Side-chain changes in a nanobody against a 4'-phosphopantetheinyl transferase domain

The starting design is a nanobody (VHH) modelled against a helical face and the adjoining loops of its target, a 4'-phosphopantetheinyl transferase domain-containing protein from Eubacteriales. All structures and all shifts in binding described here are computed, and none has been checked by experiment.

Target sequence: MVDSQMRGFIRQFTEKEIEEVLKQENQYIAFAKRFSLKEAVYKSLHTFEGIRSFQEIEILTDSNGILFVSLYGRIKEIADKNGISQILLSVSYERDTIVSMAFAE

Starting nanobody sequence: EVQLVESGGGVVQPGGSLRLSCAASGFSFSGYIMSWVRQAPGKGPEWVSSIFRSGSVTLYADSVKGRFTISRDNSKNTLYLQMNSLRPEDTALYYCARDSLGFFSDLYDYSSQGTLVTVSS

Here is the predicted structure of the unmutated complex.
């Protein structure tokens, strides 16, 4: 069932993110981790300029199982203008709590 | 200028089929989530279906799941809705809409004018 809240949430993810999450054992946790990381990435850029969508902050898994971020659109322009070449991600999950951090450098 | 122009509406008997088309211009069509929305007489807008940029992810309202199929052809900048097993309650003005890609505001920033679908015996 897709209601209006679920639709609003799902539209924040790219097709690649959704395809990866659907392969996960606990899809809810996988979505929540990526959403939390998107928030952390946005905050690490220290900007008042609103991004239009969290789809501009794509969180995927590399061949070693490590989460990484790709930036697109306006958020990419902001990062480039500020000389940001790398964003380091950290996420953990314990007892229904997700902690995420992003470090722009 | 962003333009969305729909076609394919009409009158059909219950159990029938229709295919709606929505031609897009003035923007990078492949860069947006697209949706079909319907509005029955005297009611508010009801989301019907959405399709992600490449077409690999589709979402449907429960009321149309299994009967309607959303698709897109990015080489033709065209969005489609195949409607099968139509019922009288599917009667509505159908329009296509471009996802605003925003967080907290309106889901759509541009919409077509709409094409009327009437399901009646």
């Amino acid at each position: 069932m897709v209601d209006s809240q679920m639709r609003g949430f799902i539209r924040q993810f790219t097709e690649k993110e959704i395809e990866e999450v659907l392969k996960q054992e606990n899809q809810y946790i996988a979505f929540a981790k990526r959403f939390s990381l998107k928030e952390a990435v946005y905050k690490s850029l220290h900007t008042f300029e609103g991004i239009r969508s969290f789809q501009e902050i794509e969180i995927l898994t590399d061949s070693n199982g490590i989460l990484f971020v790709s930036l697109y659109g306006r958020i990419k322009e902001i990062a480039d203008k500020n000389g940001i070449s790398q964003i380091l991600l950290s996420v953990s999950y314990e007892r229904d709590t997700i902690v995420s951090m992003a470090f722009a450098e | 200028e962003v333009q969305l122009v729909e076609s394919g509406g009409g009158v059909v008997q219950p159990g029938g089929s229709l295919r709606l088309s929505c031609a897009a211009s003035g923007f990078s069509f492949s860069g947006y989530i697209m949706s079909w929305v319907r509005q029955a007489p005297g009611k508010g807008p009801e989301w019907v279906s959405s399709i992600f940029r490449s077409g690999s992810v589709t979402l449907y309202a429960d009321s149309v799941k299994g009967r309607f199929t959303i698709s897109r052809d990015n080489s033709k900048n065209t969005l489609y809705l195949q409607m099968n097993s139509l019922r009288p309650e599917d009667t509505a003005l159908y329009y296509c809409a471009r996802d605003s890609l925003g967080f907290f505001s309106d889901l759509y920033d541009y919409s077509s004018q709409g094409t009327l679908v009437t399901v009646s015996s």

Residues are numbered sequentially along each chain, without an antibody numbering scheme. Binder residues 52 to 57 gather around target Glu15 and Ile18. Binder Ile33, Asp99 and Leu107 surround target Arg11, with Asp99 forming a salt bridge, while binder residues 101 to 103 run along the target from Ile51 to Phe54. Binder Trp47 and Asp62 meet the target's N-terminal end. Each round alters the baseline, meaning the best design up to that point.

Round 1 combines L101V and F103M. Binder Leu101 makes backbone hydrogen bonds with target Ser53, and Phe103 lies against target Ile51 through Phe54. The variant is a poorer predicted binder. Met103 keeps most of the ring's contacts and bonds backbone to backbone with target Arg52, but Val101 only grazes the target. A looser fit of this loop is plausible, though either change could be responsible.

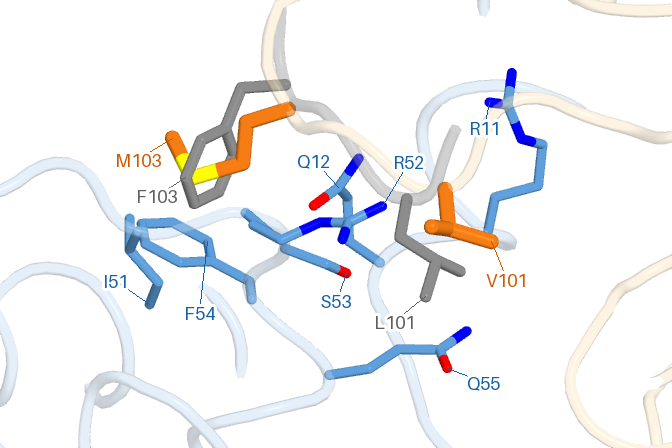
L101V and F103M beside target Arg11 and Ile51 to Gln55, with old side chains in gray, new ones in orange and target residues in blue. In every panel, a dashed line is a polar contact in that particular model; the text counts only contacts that most of the models share.

Round 2 makes S56K and V57N. Binder Ser56 hydrogen-bonds to target Glu15 and Glu19, and Val57 rests against Glu15 and Ile18. The result is a far poorer predicted binder, with no reliable placement on the target. A polar amide may be ill suited to the hydrophobic Ile18, but the pairing leaves the cause open.

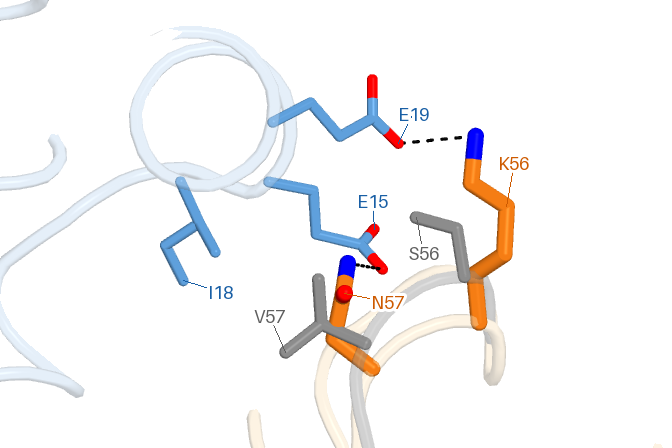
S56K and V57N with target Glu15, Ile18 and Glu19.

Round 3 tests F52N alone. The ring of binder Phe52 sits among target Ile10, Arg11, Glu15 and Ile18. This change gives a much poorer predicted binder whose bound position is uncertain. Asparagine is probably too small and polar to cover the surface formed by the isoleucines and the aliphatic stems of the charged residues.

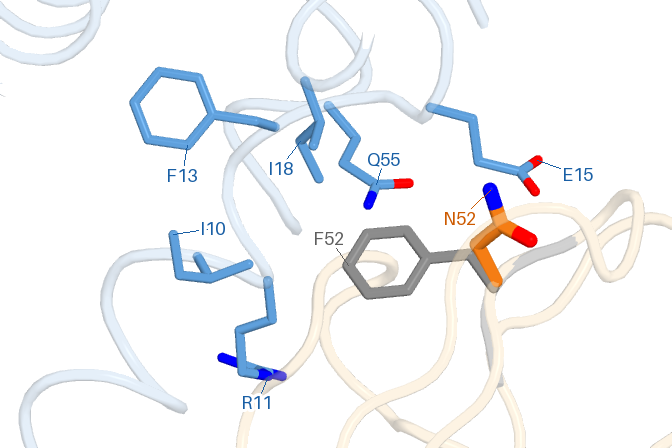
F52N laid onto the earlier design's pose, among target Ile10, Arg11, Glu15 and Ile18.

Round 4 pairs L59K with S100H. Binder Leu59 only brushes target Arg7 and Ile10, and Ser100 makes marginal contact with Arg11. The variant is a far poorer predicted binder, and no dependable complex emerges. Lysine near Arg7 could be repelled, or histidine could crowd Arg11, but there are no contacts to test either idea.

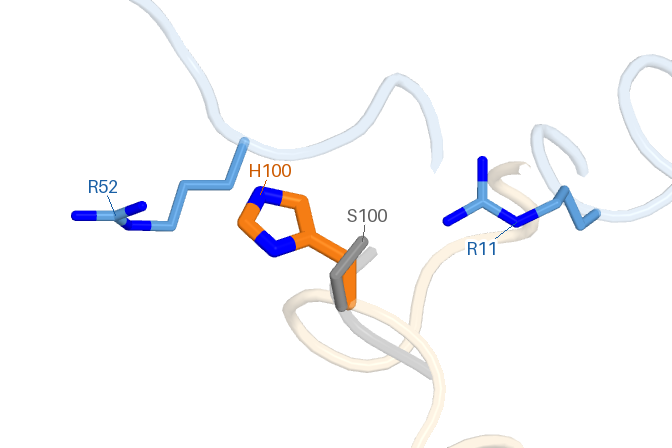
S100H superposed on the earlier design's pose, with target Arg11 and Arg52.

Round 5 introduces R53T and V57E. Binder Arg53 hydrogen-bonds to target Gln55, while Val57 covers Glu15 and Ile18. Together the changes yield a much poorer predicted binder that cannot be placed with confidence. A carboxylate at position 57 would face a hydrophobic side chain and an acidic patch, a likely mismatch, although the shorter residue at 53 may also contribute.

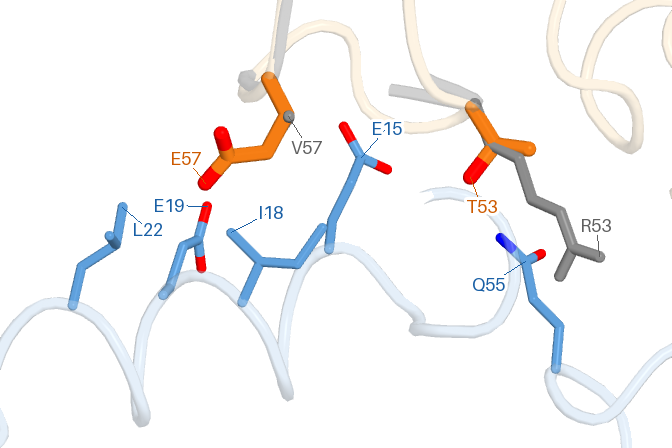
R53T and V57E laid onto the earlier design's pose, near target Glu15, Ile18, Glu19 and Gln55.

Round 6 makes F52W and S54R. Binder Phe52 contacts target Ile10, Arg11, Glu15 and Ile18, and Ser54 hydrogen-bonds to Glu15 through both side chain and backbone. The variant is a better predicted binder, and both changes enter the baseline. Trp52 keeps the ring's contacts and adds a hydrogen bond to the backbone of target Phe13. Arg54 retains the backbone bond and forms salt bridges with Glu15 and Glu19, while binder Asp62 gains a bond to the backbone of target Met1. The indole's hydrogen-bond donor and the complementary charge could each help, and their shares cannot be separated.

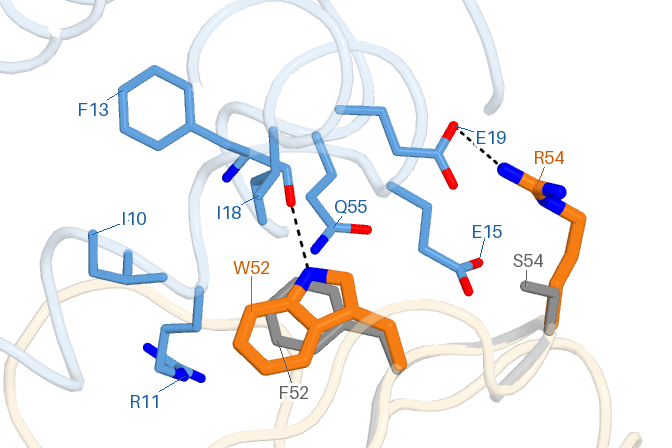
F52W and S54R with target Ile10, Arg11, Phe13, Glu15, Ile18 and Glu19.

In round 7 the change is F104V, at a binder residue that only skims target Arg11. The variant is a comparable predicted binder, so the baseline keeps Phe104. Val104 is just as peripheral, suggesting that the aromatic ring adds little here.

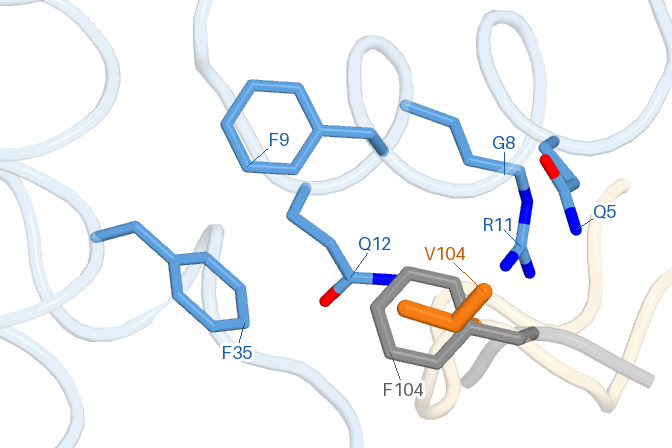
F104V near target Gly8, Phe9, Arg11 and Gln12.

Round 8 combines Y32W and W52I. Binder Tyr32 lightly touches target Arg52, whereas binder Trp52 lies among Ile10, Arg11, Glu15 and Ile18 and bonds to Phe13. A far poorer predicted binder results, without a trustworthy bound arrangement. Isoleucine has neither the indole's broad face nor its donor, which is a likely cause, though added bulk at position 32 cannot be excluded.

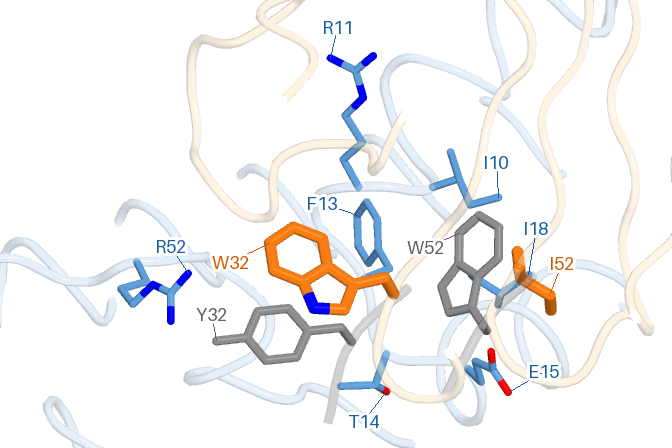
Y32W and W52I with target Ile10, Arg11, Phe13, Glu15, Ile18 and Arg52.

Round 9 tests W52R and R54M, replacing the binder's indole beside target Ile10 and Ile18 and its arginine paired with Glu15 and Glu19. This is a much poorer predicted binder, and its position on the target is unresolved. The pair would put a charge against a partly hydrophobic surface and remove one from an acidic patch, and either could be costly.

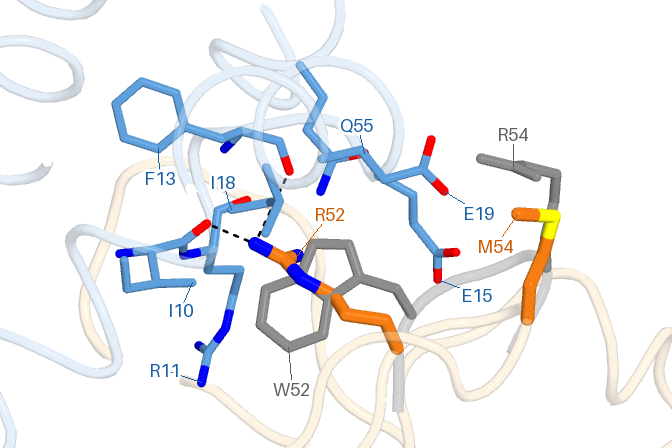
W52R and R54M beside target Ile10, Arg11, Glu15, Ile18 and Glu19.

Round 10 makes S100W and F104L. In the current baseline, binder Ser100 hydrogen-bonds to target Arg11, which Phe104 scarcely reaches. The variant is a far poorer predicted binder. Trp100 finds no stable contact and Leu104 remains marginal. Binder Gly102 and Leu107 also lose interactions with Arg11, although Asp106 gains a salt bridge with target Arg7. Since position 104 tolerates valine, the likelier cause is a bulky Trp100 disturbing the loop around Arg11.

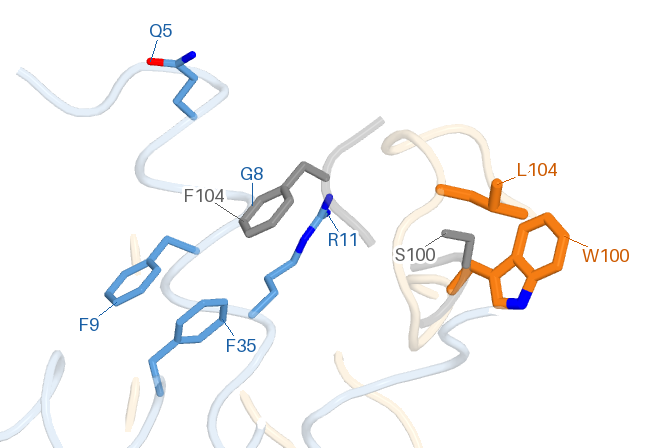
S100W and F104L with target Gly8, Phe9, Arg11 and Phe35.

Round 11 tests R53Q alone, where binder Arg53 hydrogen-bonds to target Gln55. The change produces a better predicted binder and is carried forward. Gln53 keeps the bond to Gln55 and adds one from its backbone to target Glu15, while binder Asp62 loses its bond to Met1. Positive charge is evidently dispensable here, and the neutral amide may let the loop settle more closely around Glu15.

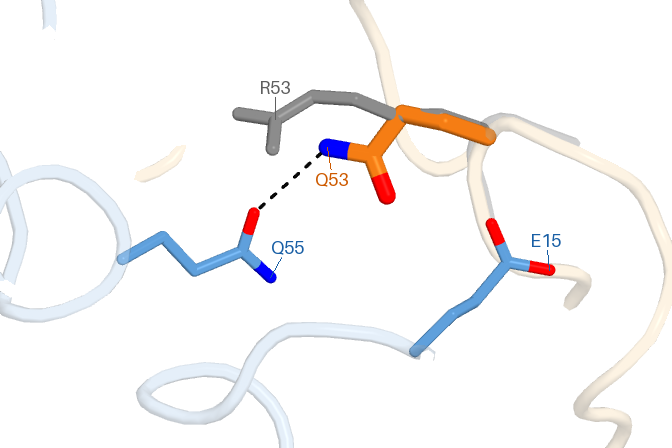
R53Q with target Glu15 and Gln55.

Round 12 pairs S56Y with D109W. Binder Ser56 hydrogen-bonds to target Glu15 and Glu19, and Asp109 has no persistent contact with the target. The outcome is a much poorer predicted binder. Tyr56 leans on Glu15 and keeps the backbone bond but not serine's side-chain bonds, and Trp109 remains unengaged. Binder Val57 gains a backbone bond to Glu15, while Gly102 loses its bond to target Gln12 and Leu107 leaves Arg11. Those distant losses suggest a shifted loop, which either large ring might cause.

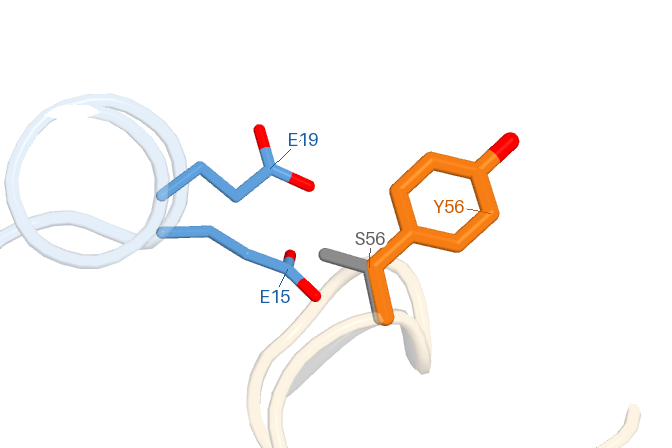
S56Y beside target Glu15 and Glu19.

Round 13 makes G102K, at a binder glycine whose backbone bonds to target Arg11 and Gln12. The variant is neither a better nor a poorer predicted binder, and it is not adopted. Lys102 keeps the bond to Arg11 and gives up the one to Gln12, which suggests that there is room for a side chain and that the Gln12 bond matters little.

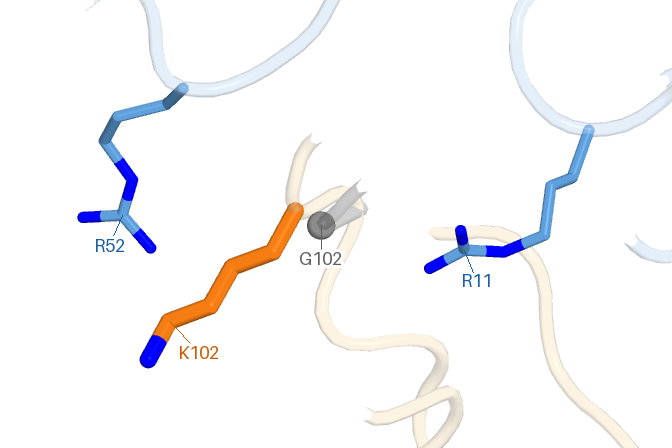
G102K with target Arg11 and Arg52.

Round 14 combines G102Y and F103P, replacing the same glycine and the binder ring that lies along target Ile51 to Phe54. The result is a similar predicted binder, and the baseline stands. Tyr102 preserves the backbone bond to Arg11, Pro103 contacts target Gln12, and binder Leu107 loses its contact with Arg11. Despite its broad footprint, Phe103 appears replaceable.

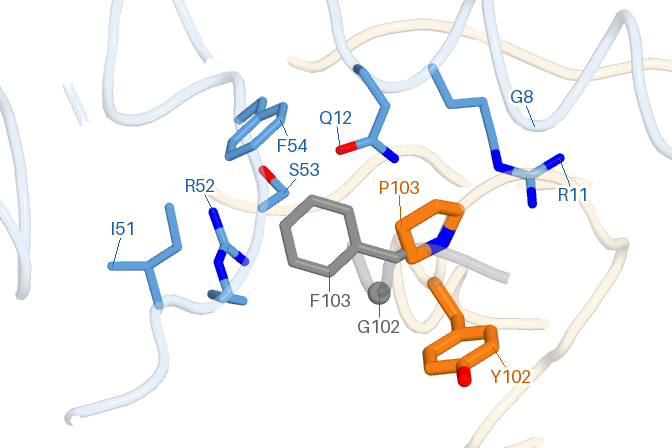
G102Y and F103P near target Arg11, Gln12 and Ile51 to Phe54.

Round 15 introduces L59H and L101V. Binder Leu59 grazes target Ile10, and the backbone of Leu101 bonds to target Ser53. These changes make a poorer predicted binder. His59 stays marginal, and Val101 trades the Ser53 bond for contact with target Arg52. Binder Val57 gains a backbone bond to Glu15, but Trp47, Gln53 and Gly102 lose interactions with target Val2, Gln55 and Arg11, respectively. As in round 1, a beta-branched valine may distort the loop, though neither round isolates it.

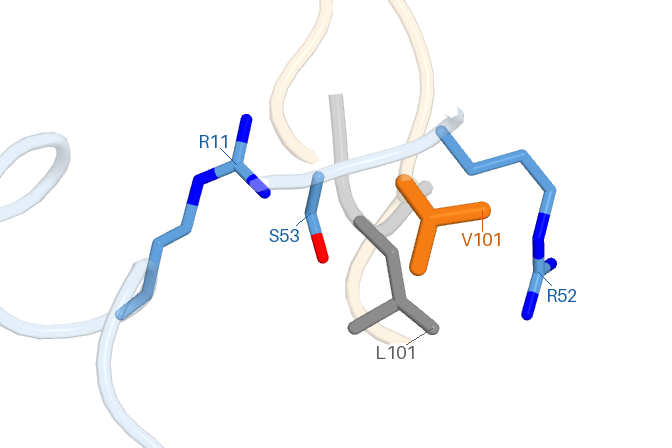
L101V with target Arg11, Arg52 and Ser53.

Round 16 tests S56K with L101N. Binder Ser56 bonds to target Glu15 and Glu19, and Leu101 to target Ser53. The variant is an about equal predicted binder and is not retained. Lys56 keeps the backbone bond to Glu15 and lies against both glutamates, while Asn101 hardly meets the target. Binder Val57, Leu59 and Asp62 pick up interactions with target Glu15, Ile10 and Met1, respectively. The Ser53 bond can thus be spared in this setting, and the tolerance of lysine points toward V57N as the larger problem in round 2.

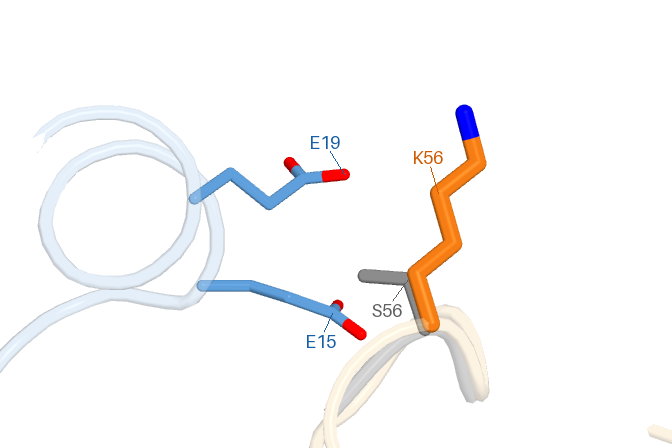
S56K beside target Glu15 and Glu19.

Round 17 makes F103P and F104G. Binder Phe103 spans target Ile51 to Phe54, and Phe104 sits at the fringe of Arg11. This pair gives a better predicted binder and joins the baseline. Pro103 rests against target Phe54 only, and Gly104 remains peripheral. The contacts do not explain the gain, although a proline followed by glycine may favor a suitable turn in the loop.

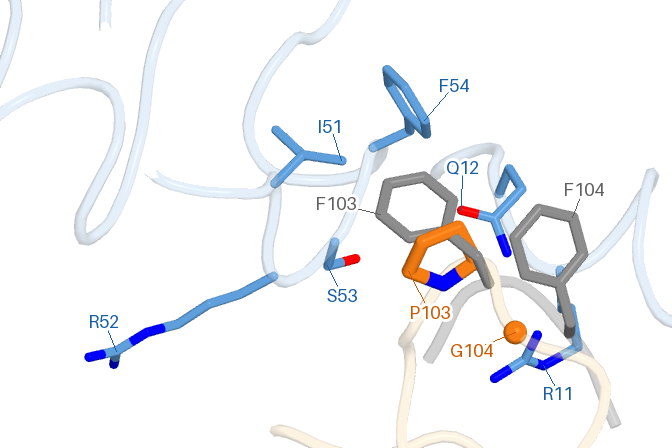
F103P and F104G with target Arg11, Gln12 and Ile51 to Phe54.

Round 18 pairs W52H with V57M. Binder Trp52 covers target Ile10, Arg11, Glu15 and Ile18 and bonds to Phe13, while Val57 contacts Glu15 and Ile18. The variant is a poorer predicted binder. His52 keeps the Phe13 bond and adds one to Glu15, but no longer reaches Ile10 or Arg11. Met57 extends across target Ile10, Ile18, Leu22 and Phe31, and binder Gly55 and Ser56 lose bonds to Glu15 and Glu19, respectively. The smaller ring and longer neighbor may displace the loop enough to outweigh the new contacts.

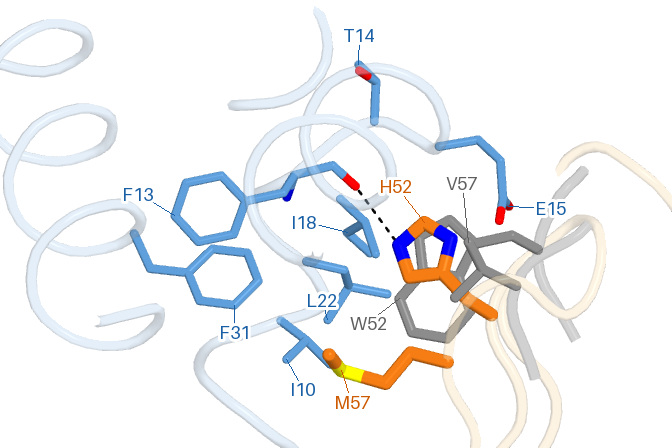
W52H and V57M among target Ile10, Phe13, Glu15, Ile18, Leu22 and Phe31.

Round 19 combines V57T and L101K. Binder Val57 sits against target Glu15 and Ile18, and Leu101 bonds through its backbone to target Ser53. The result is a far poorer predicted binder. Thr57 contacts only Ile18, and Lys101 merely skirts target Arg11, Arg52 and Ser53. Binder Asp99 and Pro103 lose close packing with Arg11 and Phe54, respectively. Repulsion between lysine and the arginines, a hydroxyl beside Ile18, or both may be responsible.

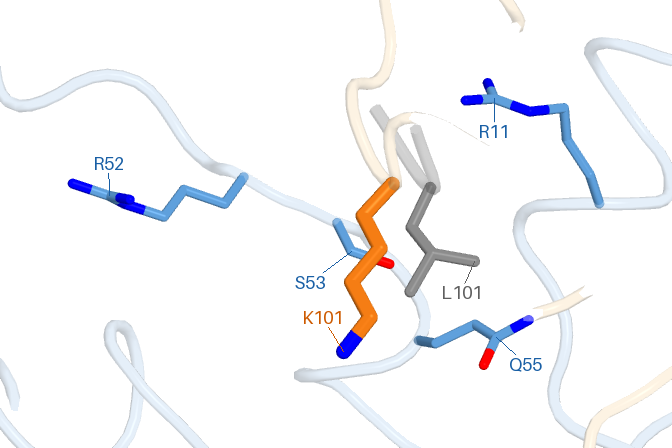
L101K with target Arg11, Arg52, Ser53 and Gln55.

The best design in the series is that of round 17, which carries F52W, R53Q, S54R, F103P and F104G. It is a far better predicted binder than the start, and its interface is modelled with confidence.

Final nanobody sequence: EVQLVESGGGVVQPGGSLRLSCAASGFSFSGYIMSWVRQAPGKGPEWVSSIWQRGSVTLYADSVKGRFTISRDNSKNTLYLQMNSLRPEDTALYYCARDSLGPGSDLYDYSSQGTLVTVSS

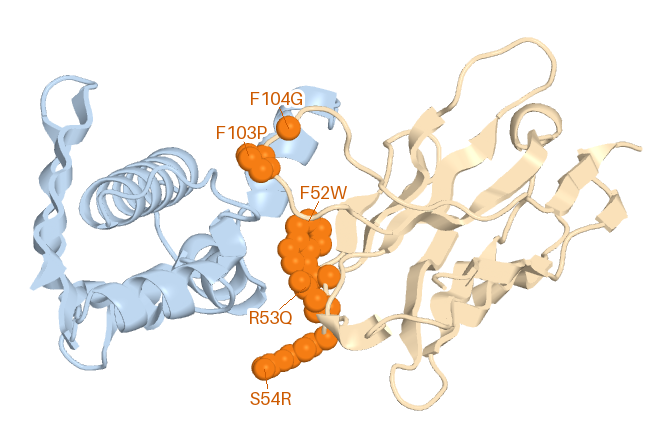
The whole final complex, with the target in pale blue, the binder in pale orange and the side chains that differ from the start as orange spheres.

The predictions favor a binder organized around target Glu15 and Arg11. Binder position 52 calls for a large aromatic ring, with tryptophan covering target Ile10 and Ile18 while bonding to the Phe13 backbone. The backbone of binder residues 53 to 56 holds Glu15, and glutamine is preferred to arginine at 53. Arginine at 54 accompanies a gain, but in the final model it lacks its earlier salt bridges and lies near the like-charged target Lys16, so the value of its charge is uncertain. Serine suits position 56, lysine appears tolerable there, and compact, nonpolar valine is the best-supported choice at 57.

Around target Arg11, the predictions favor keeping binder Asp99 for its salt bridge, a small hydrogen-bonding serine at 100, and Ile33 and Leu107 as nonpolar neighbors. Leucine serves well at 101, position 102 acts through its backbone and accepts larger residues, and proline with glycine is preferred to the phenylalanines at 103 and 104. The clearest thing to avoid is losing the aromatic ring at 52. On the weaker evidence of paired changes, the predictions also disfavor polar or acidic residues at 57, bulky rings at 100, and valine or lysine at 101.